Mutating an antibody Fv against a bacterial YCII-related protein

The target is a bacterial YCII-related domain-containing protein, possibly just one domain of it. The modelled site spans helices and loops contacted by the antibody's heavy chain (HC), plus loop and strand residues contacted by its light chain (LC).

Target sequence: MPKYIAIGYGDQAGYDRTPQNIREAAHHHDASLKQRGVMMGIAETPIQVRNPNGSGVLTQTGPYLSSDLPIAGFSIMEAKDINEAIEFASKSPCAVAHGVIEIWPLKEQ

Starting Fv: VH: EVKLVESGGGLVQPGGSLSLSCAASGFTFSEFMMTWVRQPPGKALEWLALIESKYKGETTEYSASVKGRFTISRDNSQSILYLQMNALRAEDSATYYCTRSYIYRSFLAYWGQGTTLTVSS VL: DIQMTQSPASLSVSVGETVTITCRATKNVLGNLAWYQQKQGRSPQLLVYAANKLADGVPSRFSGSGSGTQFSLRINSLQSEDFGNYYCQHYFNPPATFGGGTKLEIK

Computed backbone of the complex, before any changes:
């Protein structure tokens, strides 16, 4: 079954503007996906890593890709196709709470 | 407005028990991980325990200093966080804080005023 | 468990000076470090998260830096309201331990 990487972006302000019943439905949706075996989690502050030519490790705090909203979380889901992946993502907290979900097809091999 | 109000502190003899509570308002309590932190008089902050949100199964984690003696729990219908403290020792004397993070985050953005426990004979 | 070592333990400085407080972790916490300010008799307040992001309402004279195991909090042009205690904390994984604190006193 095809796999997709879902990257959520969101902040407290967008979350607070979202009606409680909509937030709760989104949390129930995530809980049901997790029960079905979807790998998901909160993405805290990342670190960029470089080691050109293997000659020494360089690090930089923060995400490499810039966006108006911070990264909130990740999931790796299986879906029949992109339409089903969009449907799953559309019900997530970041999607409904004035945030964004990016869906990236995961090509194995 | 996020508001956290701790209560239940007092004077207890060594070996005794006490239960702390934290009344939460201004947010949907069940959606958030909650954390207890303490501070002995004149000393540093000490992380104690967390309990996950309702939607993450309310799983718990404890510091080694309190594991087995303290139990964190939550009542989502009343929006109350609890800390049951057993086998109290003098070193448990501290101000105890209830805390909450931002959504999608683990750092402690909101703090109550604290409630003070004194353990002495 | 990850331990946090904070230095200096105390600092006596005058208004208008620039100060730097450091924090070291025993293991790599990436950028998962927060700084808190606690004035005497009050609850802690978040200053910095993600090593270098200012919490809402925190003056720009505060800045955080570092990654991995070594972090700093810098206060430029110290103001009278900045005196108090400062704590670092990692939140990489539980237990999310704090540093020992730095007491910032008026000279």
């Amino acid at each position: 079954m095809p796999k997709y990487i879902a990257i959520g972006y969101g902040d407290q302000a967008g979350y607070d503007r979202t009606p409680q019943n909509i937030r709760e439905a989104a949390h129930h949706h995530d809980a049901s996906l997790k029960q079905r075996g979807v790998m998901m989690g909160i993405a805290e502050t990342p670190i960029q890593v470089r080691n050109p030519n293997g000659s020494g490790v360089l690090t930089q705090t923060g995400p490499y890709l810039s966006s108006d909203l911070p990264i909130a979380g990740f999931s790796i889901m299986e879906a029949k196709d992109i339409n089903e992946a969009i449907e799953f993502a559309s019900k997530s907290p970041c999607a409904v709470a004035h945030g964004v979900i990016e869906i990236w097809p995961l090509k194995e091999q | 407005e996020v508001k956290l109000v701790e209560s239940g502190g007092g004077l207890v003899q060594p070996g005794g028990s006490l239960s702390l509570s934290c009344a939460a308002s201004g947010f949907t309590f069940s959606e958030f991980m909650m954390t207890w932190v303490r501070q002995p008089p004149g000393k540093a902050l000490e992380w104690l325990a967390l309990i996950e949100s309702k939607y993450k199964g309310e799983t718990t984690e404890y510091s080694a200093s309190v594991k087995g003696r303290f139990t964190i729990s939550r009542d989502n219908s009343q929006s109350i966080l609890y800390l049951q403290m057993n086998a109290l020792r003098a070193e448990d004397s501290a101000t105890y804080y209830c805390t909450r993070s931002y959504i999608y985050r683990s750092f402690l953005a909101y703090w109550g005023q604290g409630t003070t426990l004194t353990v002495s004979s | 468990d990850i331990q946090m070592t904070q230095s200096p333990a105390s600092l006596s400085v005058s208004v208008g000076e620039t100060v730097t407080i450091t924090c070291r972790a025993t293991k790599n916490v990436l950028g998962n470090l927060a700084w808190y300010q606690q004035k005497q008799g009050r609850s802690p307040q978040l200053l910095v998260y993600a090593a270098n992001k200012l919490a809402d309402g925190v003056p720009s004279r505060f800045s955080g830096s570092g990654s991995g195991t070594q972090f700093s909090l810098r206060i430029n042009s110290l103001q009278s309201e900045d005196f108090g205690n400062y704590y670092c904390q990692h939140y990489f994984n539980p237990p999310a331990t704090f540093g020992g604190g730095t007491k910032l006193e008026i000279k």

Every structure and binding outcome here is computed, not measured. Numbering runs sequentially along each chain, with no antibody scheme. Residues marked HC or LC are the binder's, and other numbered residues are the target's. Each candidate is built on and compared with the working design, meaning the best so far.

1. HC Y55S and HC Y104F change two tyrosines, the first lying against His27 and His28, the second against Gly10, Ala72 and Cys94. Predicted affinity decreases relative to the starting Fv. No reliable binding pose emerges, so the cost could come from the lost ring, the lost hydroxyl or both.

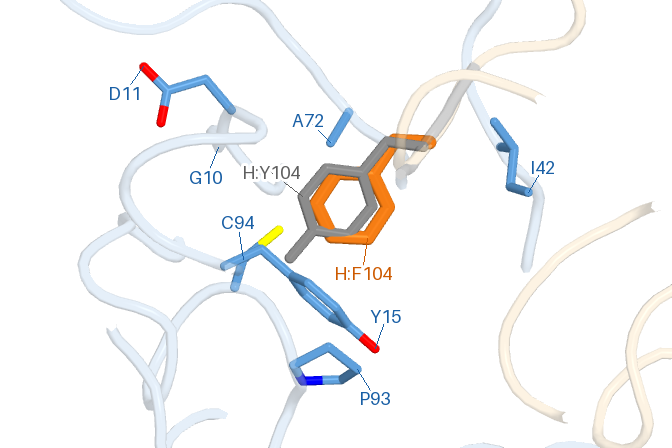
HC Y104F near Gly10, Ala72 and Cys94, with the old side chain gray, the new one orange and target residues blue. Dashes in these pictures mark polar contacts in a single prediction; the discussion ignores those that don't recur across predictions.

2. HC E31Y replaces a CDR-H1 glutamate that forms a salt bridge with Arg23, hydrogen-bonds to Tyr15 and touches His27, though it sits near the like-charged Glu24. Following this mutation, the Fv is predicted to bind more weakly. Its placement is uncertain, but the salt bridge probably outweighs any repulsion from Glu24.

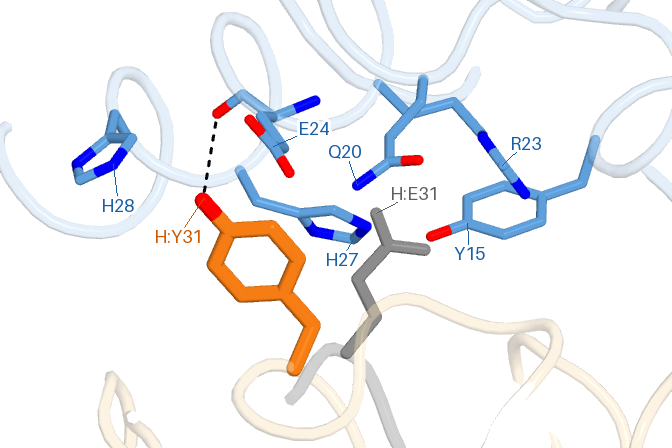
HC E31Y beside target Tyr15, Arg23, Glu24 and His27.

3. HC T28L replaces a threonine that touches Gln20 and hydrogen-bonds to Arg23, while HC Y55V removes the ring beside His27 and His28. The predicted outcome is a large loss of affinity. The new contacts cannot be trusted, but leucine has no hydroxyl for Arg23, and valine probably covers the histidines poorly.

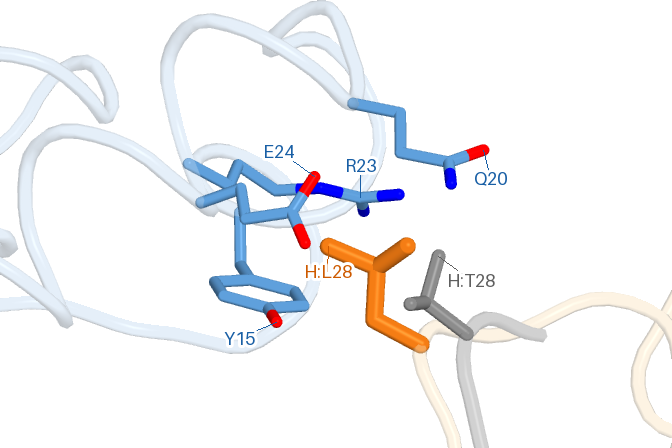
HC T28L with target Gln20 and Arg23.

4. This candidate combines HC Y55S at the histidines, HC Y102S at a tyrosine grazing Gln12, and LC L30F at a leucine resting on Ile47. Relative to the working design, it is modelled as a far poorer binder. With no dependable pose, both the shrunken HC side chains and the enlarged LC one remain suspects.

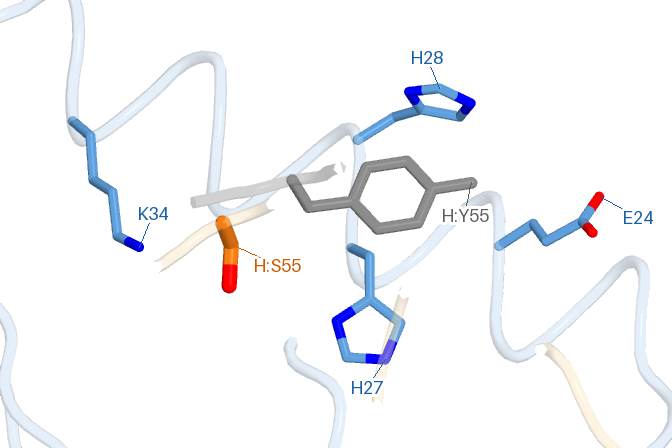
HC Y55S facing target Glu24, His27, His28 and Lys34.

5. HC I103L reshapes a CDR-H3 residue that nestles against Gln12 and Tyr15, with a backbone hydrogen bond to Gln12. LC N52R changes an asparagine just brushing Thr61. Adding these should make binding much weaker. The complex is not confidently placed; leucine's shifted branch may fit badly, or the long, charged arginine may intrude.

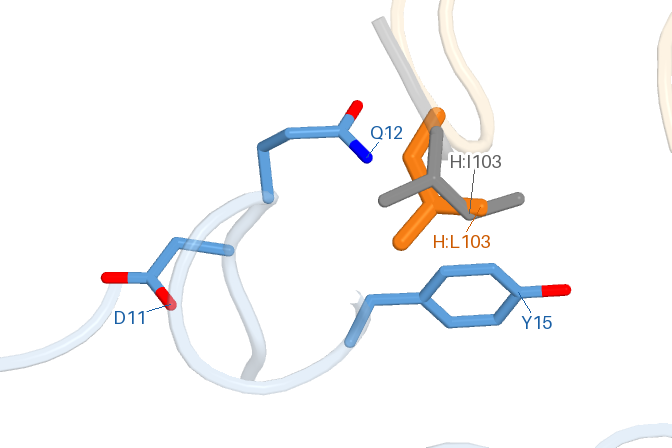
HC I103L laid onto the earlier design's pose, near target Asp11, Gln12 and Tyr15.

6. HC Y55L, at the histidines, comes with LC N32T and LC A50Q. The old asparagine hydrogen-bonds to the backbone of Thr45, and the alanine sits against that same residue. Computed affinity drops sharply, and no convincing pose remains. Threonine may be too short, glutamine too large, or leucine a poor substitute for a flat ring.

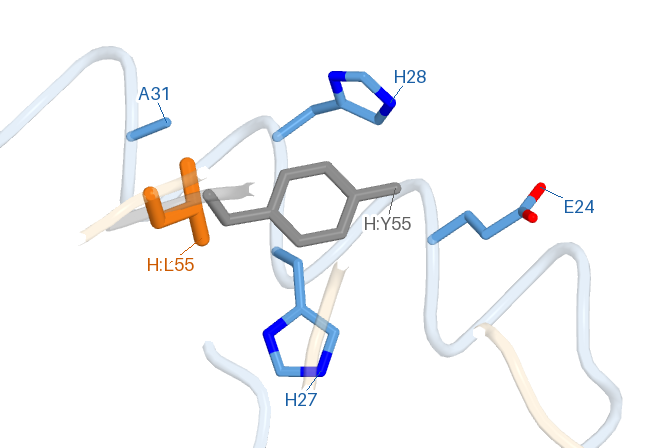
HC Y55L near target Glu24, His27, His28 and Ala31.

7. HC I103V trims the residue against Gln12 and Tyr15, and LC L30I moves the branch point against Ile47. Following these mutations, the Fv is expected to bind more strongly, and it becomes the working design. Both residues keep their partners, while HC Thr28 gains a hydrogen bond to Gln20 and LC Ala50 loses touch with Thr45. A subtly better fit seems likely, though neither mutation can be credited alone.

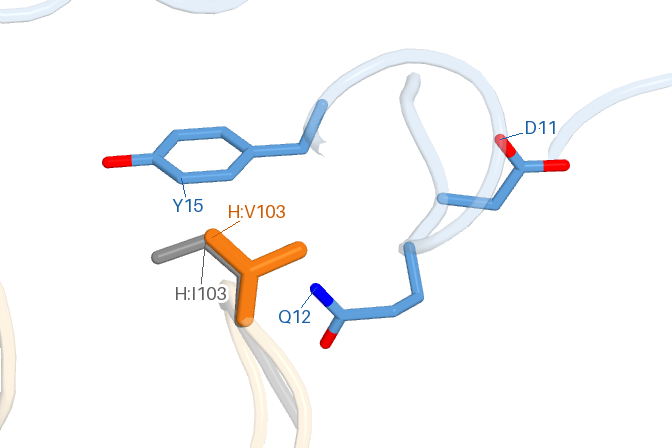
HC I103V with target Asp11, Gln12 and Tyr15.

8. HC R105K replaces an arginine that hydrogen-bonds to the backbones of Ala43 and Ile71 and pairs with Glu44. Alongside come HC Y102K, at the fringe of Gln12, and LC N32Q, lengthening the amide bonded to Thr45. The prediction is a large affinity loss, without a trustworthy pose. Lysine keeps the charge but may be unable to reproduce arginine's spread of hydrogen bonds; the other mutations could also contribute.

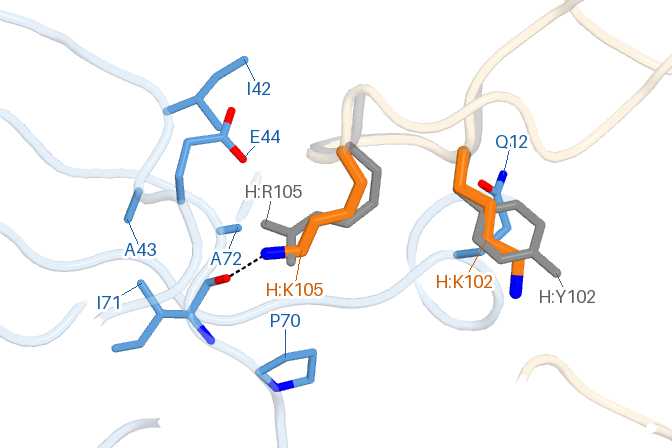
HC R105K and HC Y102K among target Gln12, Ala43, Glu44 and Ile71.

9. LC I30E puts a carboxylate where isoleucine meets Ile47. Relative to the working design, this makes a much poorer predicted binder. No pose is reliable, but the likely cost is a lost hydrophobic contact and a charge pressed against a nonpolar side chain.

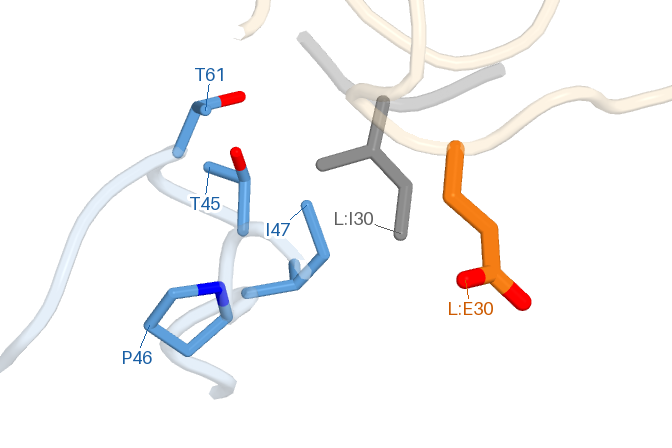
LC I30E beside target Thr45, Pro46, Ile47 and Thr61.

10. HC F32Y adds a hydroxyl to the CDR-H1 ring that leans on Tyr15. This should make binding tighter, and it is carried forward. The tyrosine hydrogen-bonds to Gln12 in place of the Tyr15 contact, suggesting that a polar link to that amide is worth more here.

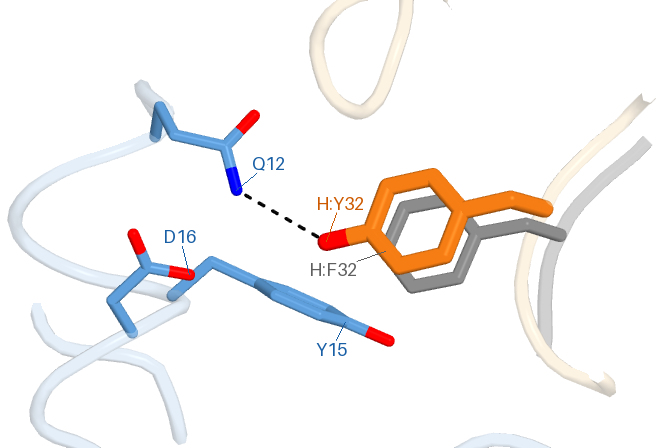
HC F32Y with target Gln12, Tyr15 and Asp16.

11. LC G31N adds a side chain where glycine skims Thr45 and Thr61, and LC Y91F alters the ring against Glu44. This variant's predicted affinity is greatly decreased. The asparagine contacts both threonines and hydrogen-bonds to Thr45, but the phenylalanine has no lasting partner. Hydrogen bonds from HC Arg100 to Gln12, HC Arg105 to Ala43 and the HC Ser106 backbone to Glu44 disappear, so local gains may come at the price of displacing CDR-H3.

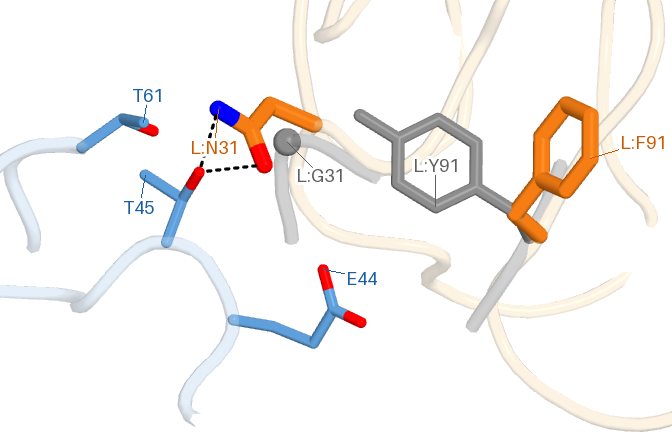
LC G31N and LC Y91F around target Glu44, Thr45 and Thr61.

12. HC Y32I replaces the tyrosine bonded to Gln12. Following this mutation, modelled binding is weaker. Isoleucine makes no consistent target contact, presumably because it lacks both the ring's reach and the hydroxyl.

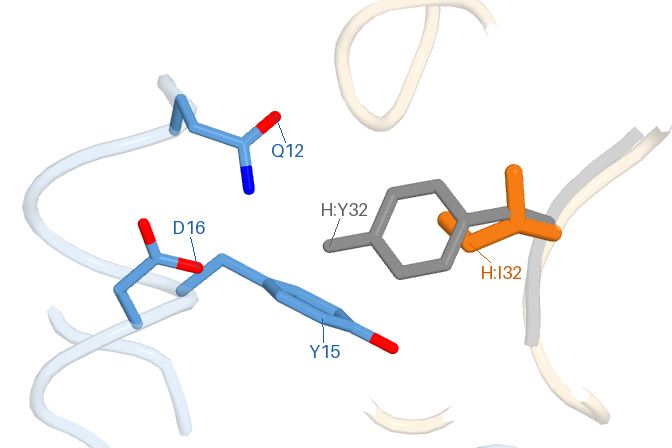
HC Y32I near target Gln12, Tyr15 and Asp16.

13. HC Y55F takes the hydroxyl off the CDR-H2 ring lying against His27 and His28. The predicted outcome is essentially unchanged affinity, so tyrosine stays. Phenylalanine keeps both histidine contacts and also touches Glu24, which suggests that the ring does most of the work.

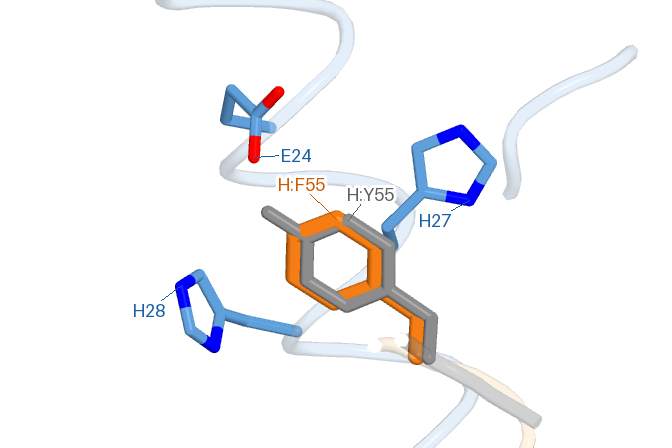
HC Y55F facing target Glu24, His27 and His28.

14. HC K56D reverses the charge of a lysine scarcely reaching Ile42, LC N32D changes the asparagine bonded to the Thr45 backbone, and LC A96G alters a residue with no stable contact. Together they make a better predicted binder, and all three are kept. HC Asp56 forms a salt bridge with Lys34, which also gains a hydrogen bond to the HC Tyr55 backbone. LC Asp32 bonds to both backbone and side chain of Thr45, despite lying against the like-charged Glu44, while LC Gly96 stays out of contact. Either aspartate could explain the gain, but no mutation is isolated.

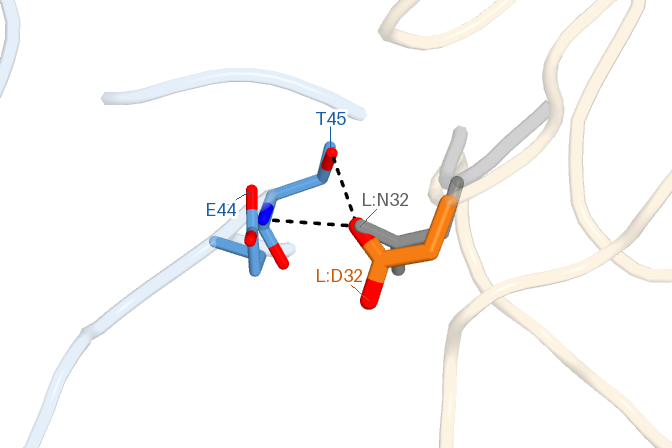
LC N32D beside target Glu44 and Thr45.

15. HC Y55S removes the ring at the histidines, and LC G31E replaces a glycine whose backbone now hydrogen-bonds to Thr45. Adding the pair should weaken binding greatly. The pose is uncertain, leaving lost aromatic packing and crowding near Thr45 as plausible causes.

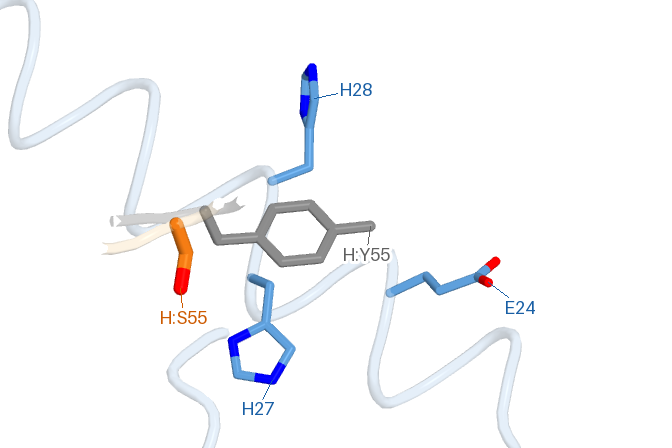
HC Y55S with target Glu24, His27 and His28.

16. HC Y104W enlarges the ring touching Gly10, Asp11, Ala72 and Cys94, while HC S101T changes a serine with no regular target partner. Predicted affinity increases, and both join the working design. Tryptophan keeps those contacts and also reaches Tyr15, Ile42 and Pro93, apparently filling the pocket more completely. The threonine gains no contact, though it could help shape the loop.

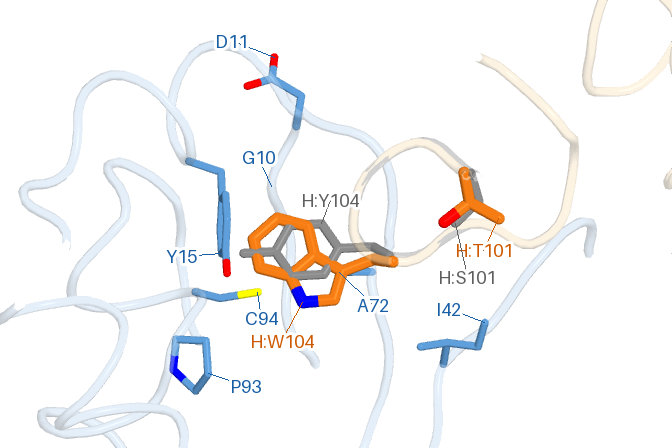
HC Y104W and HC S101T with target Gly10, Tyr15, Ile42, Ala72, Pro93 and Cys94.

17. LC I30F replaces the isoleucine against Thr45 and Ile47, and LC G31S replaces the glycine bonded to Thr45. Following these mutations, the Fv is expected to bind far more weakly. Phenylalanine retains only Ile47, while serine touches Thr45 and hydrogen-bonds to Thr61. LC Asp32 loses its bond to the Thr45 backbone, HC Arg105 its salt bridge with Glu44, and HC Trp104 its contact with Ile42. Extra bulk in CDR-L1 probably shifts the wider interface.

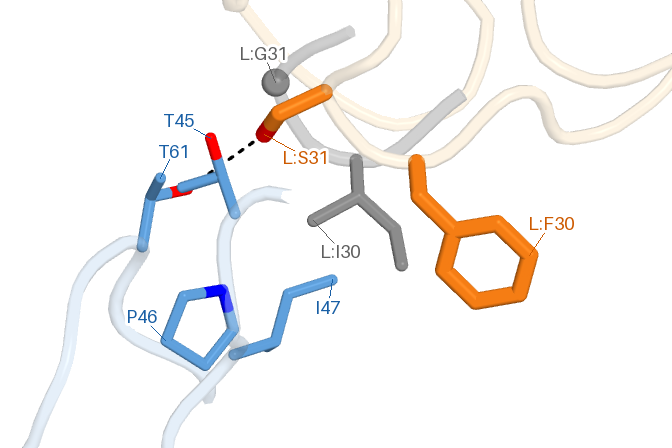
LC I30F and LC G31S near target Thr45, Pro46, Ile47 and Thr61.

18. HC Y32F removes the hydroxyl at Gln12, HC Y55N replaces the ring at the histidines, and LC I30F enlarges the residue on Thr45 and Ile47. The predicted outcome is a steep loss of affinity. HC Phe32 returns to Tyr15, HC Asn55 only grazes the target, and LC Phe30 keeps just Ile47. HC Tyr102 engages Gln12, but HC Trp104 loses Asp11 and Ile42, and HC Glu31 loses its packing against Tyr15. Several weakened contacts probably add up.

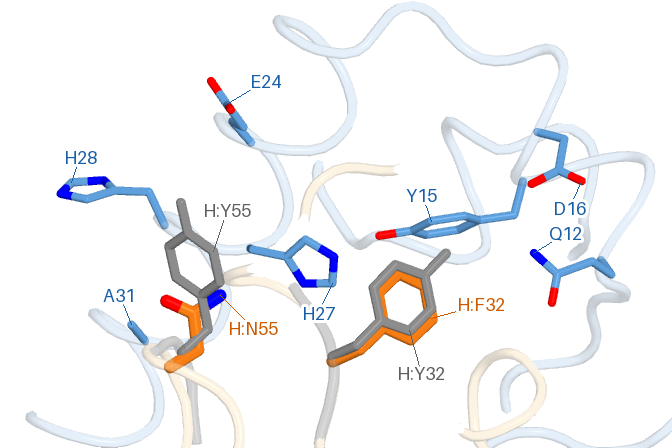
HC Y55N and HC Y32F with target Gln12, Tyr15, His27 and His28.

The best design overall is candidate 16, predicted to bind far better than the start, with a confidently modelled interface. It carries HC F32Y, K56D, S101T, I103V and Y104W, together with LC L30I, N32D and A96G.

Final Fv: VH: EVKLVESGGGLVQPGGSLSLSCAASGFTFSEYMMTWVRQPPGKALEWLALIESKYDGETTEYSASVKGRFTISRDNSQSILYLQMNALRAEDSATYYCTRTYVWRSFLAYWGQGTTLTVSS VL: DIQMTQSPASLSVSVGETVTITCRATKNVIGDLAWYQQKQGRSPQLLVYAANKLADGVPSRFSGSGSGTQFSLRINSLQSEDFGNYYCQHYFNPPGTFGGGTKLEIK

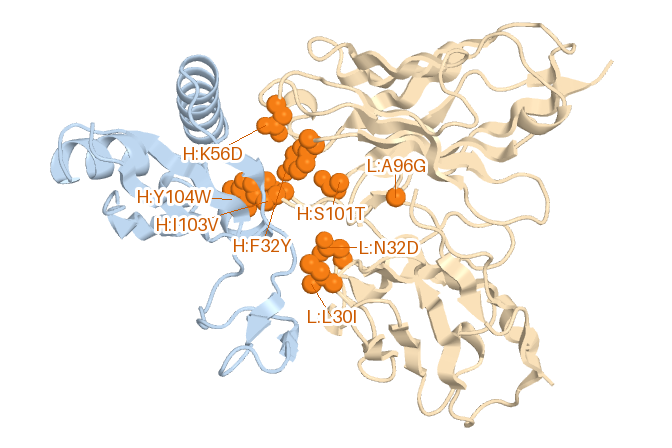
The whole final complex, with the target pale blue, the binder pale orange and side chains that differ from the start as orange spheres.

So what does this target want? The predictions favor a CDR-H3 with a large aromatic at HC 104 for the pocket around Ala72 and Cys94, and a compact, beta-branched residue at HC 103 against Gln12 and Tyr15. HC Arg105 and HC Ser106 hold the Glu44 region. Along the helices, they favor glutamate at HC 31 for Arg23, tyrosine at HC 32 for Gln12, and tyrosine or phenylalanine at HC 55 for the histidines. CDR-L1 does best with an aliphatic residue at LC 30, glycine at LC 31 and a hydrogen-bonding partner for Thr45 at LC 32. Aspartate appears to suit both LC 32 and HC 56, though these, like the choices at HC 103 and HC 104, are supported only in combination.

The predictions argue against an acid facing Ile47 and against giving up the Arg23 salt bridge. Every candidate that removes the ring at HC 55, puts phenylalanine at LC 30 or adds a side chain at LC 31 also fares worse in the models, always alongside other mutations, and sometimes even when the new side chain makes a hydrogen bond of its own.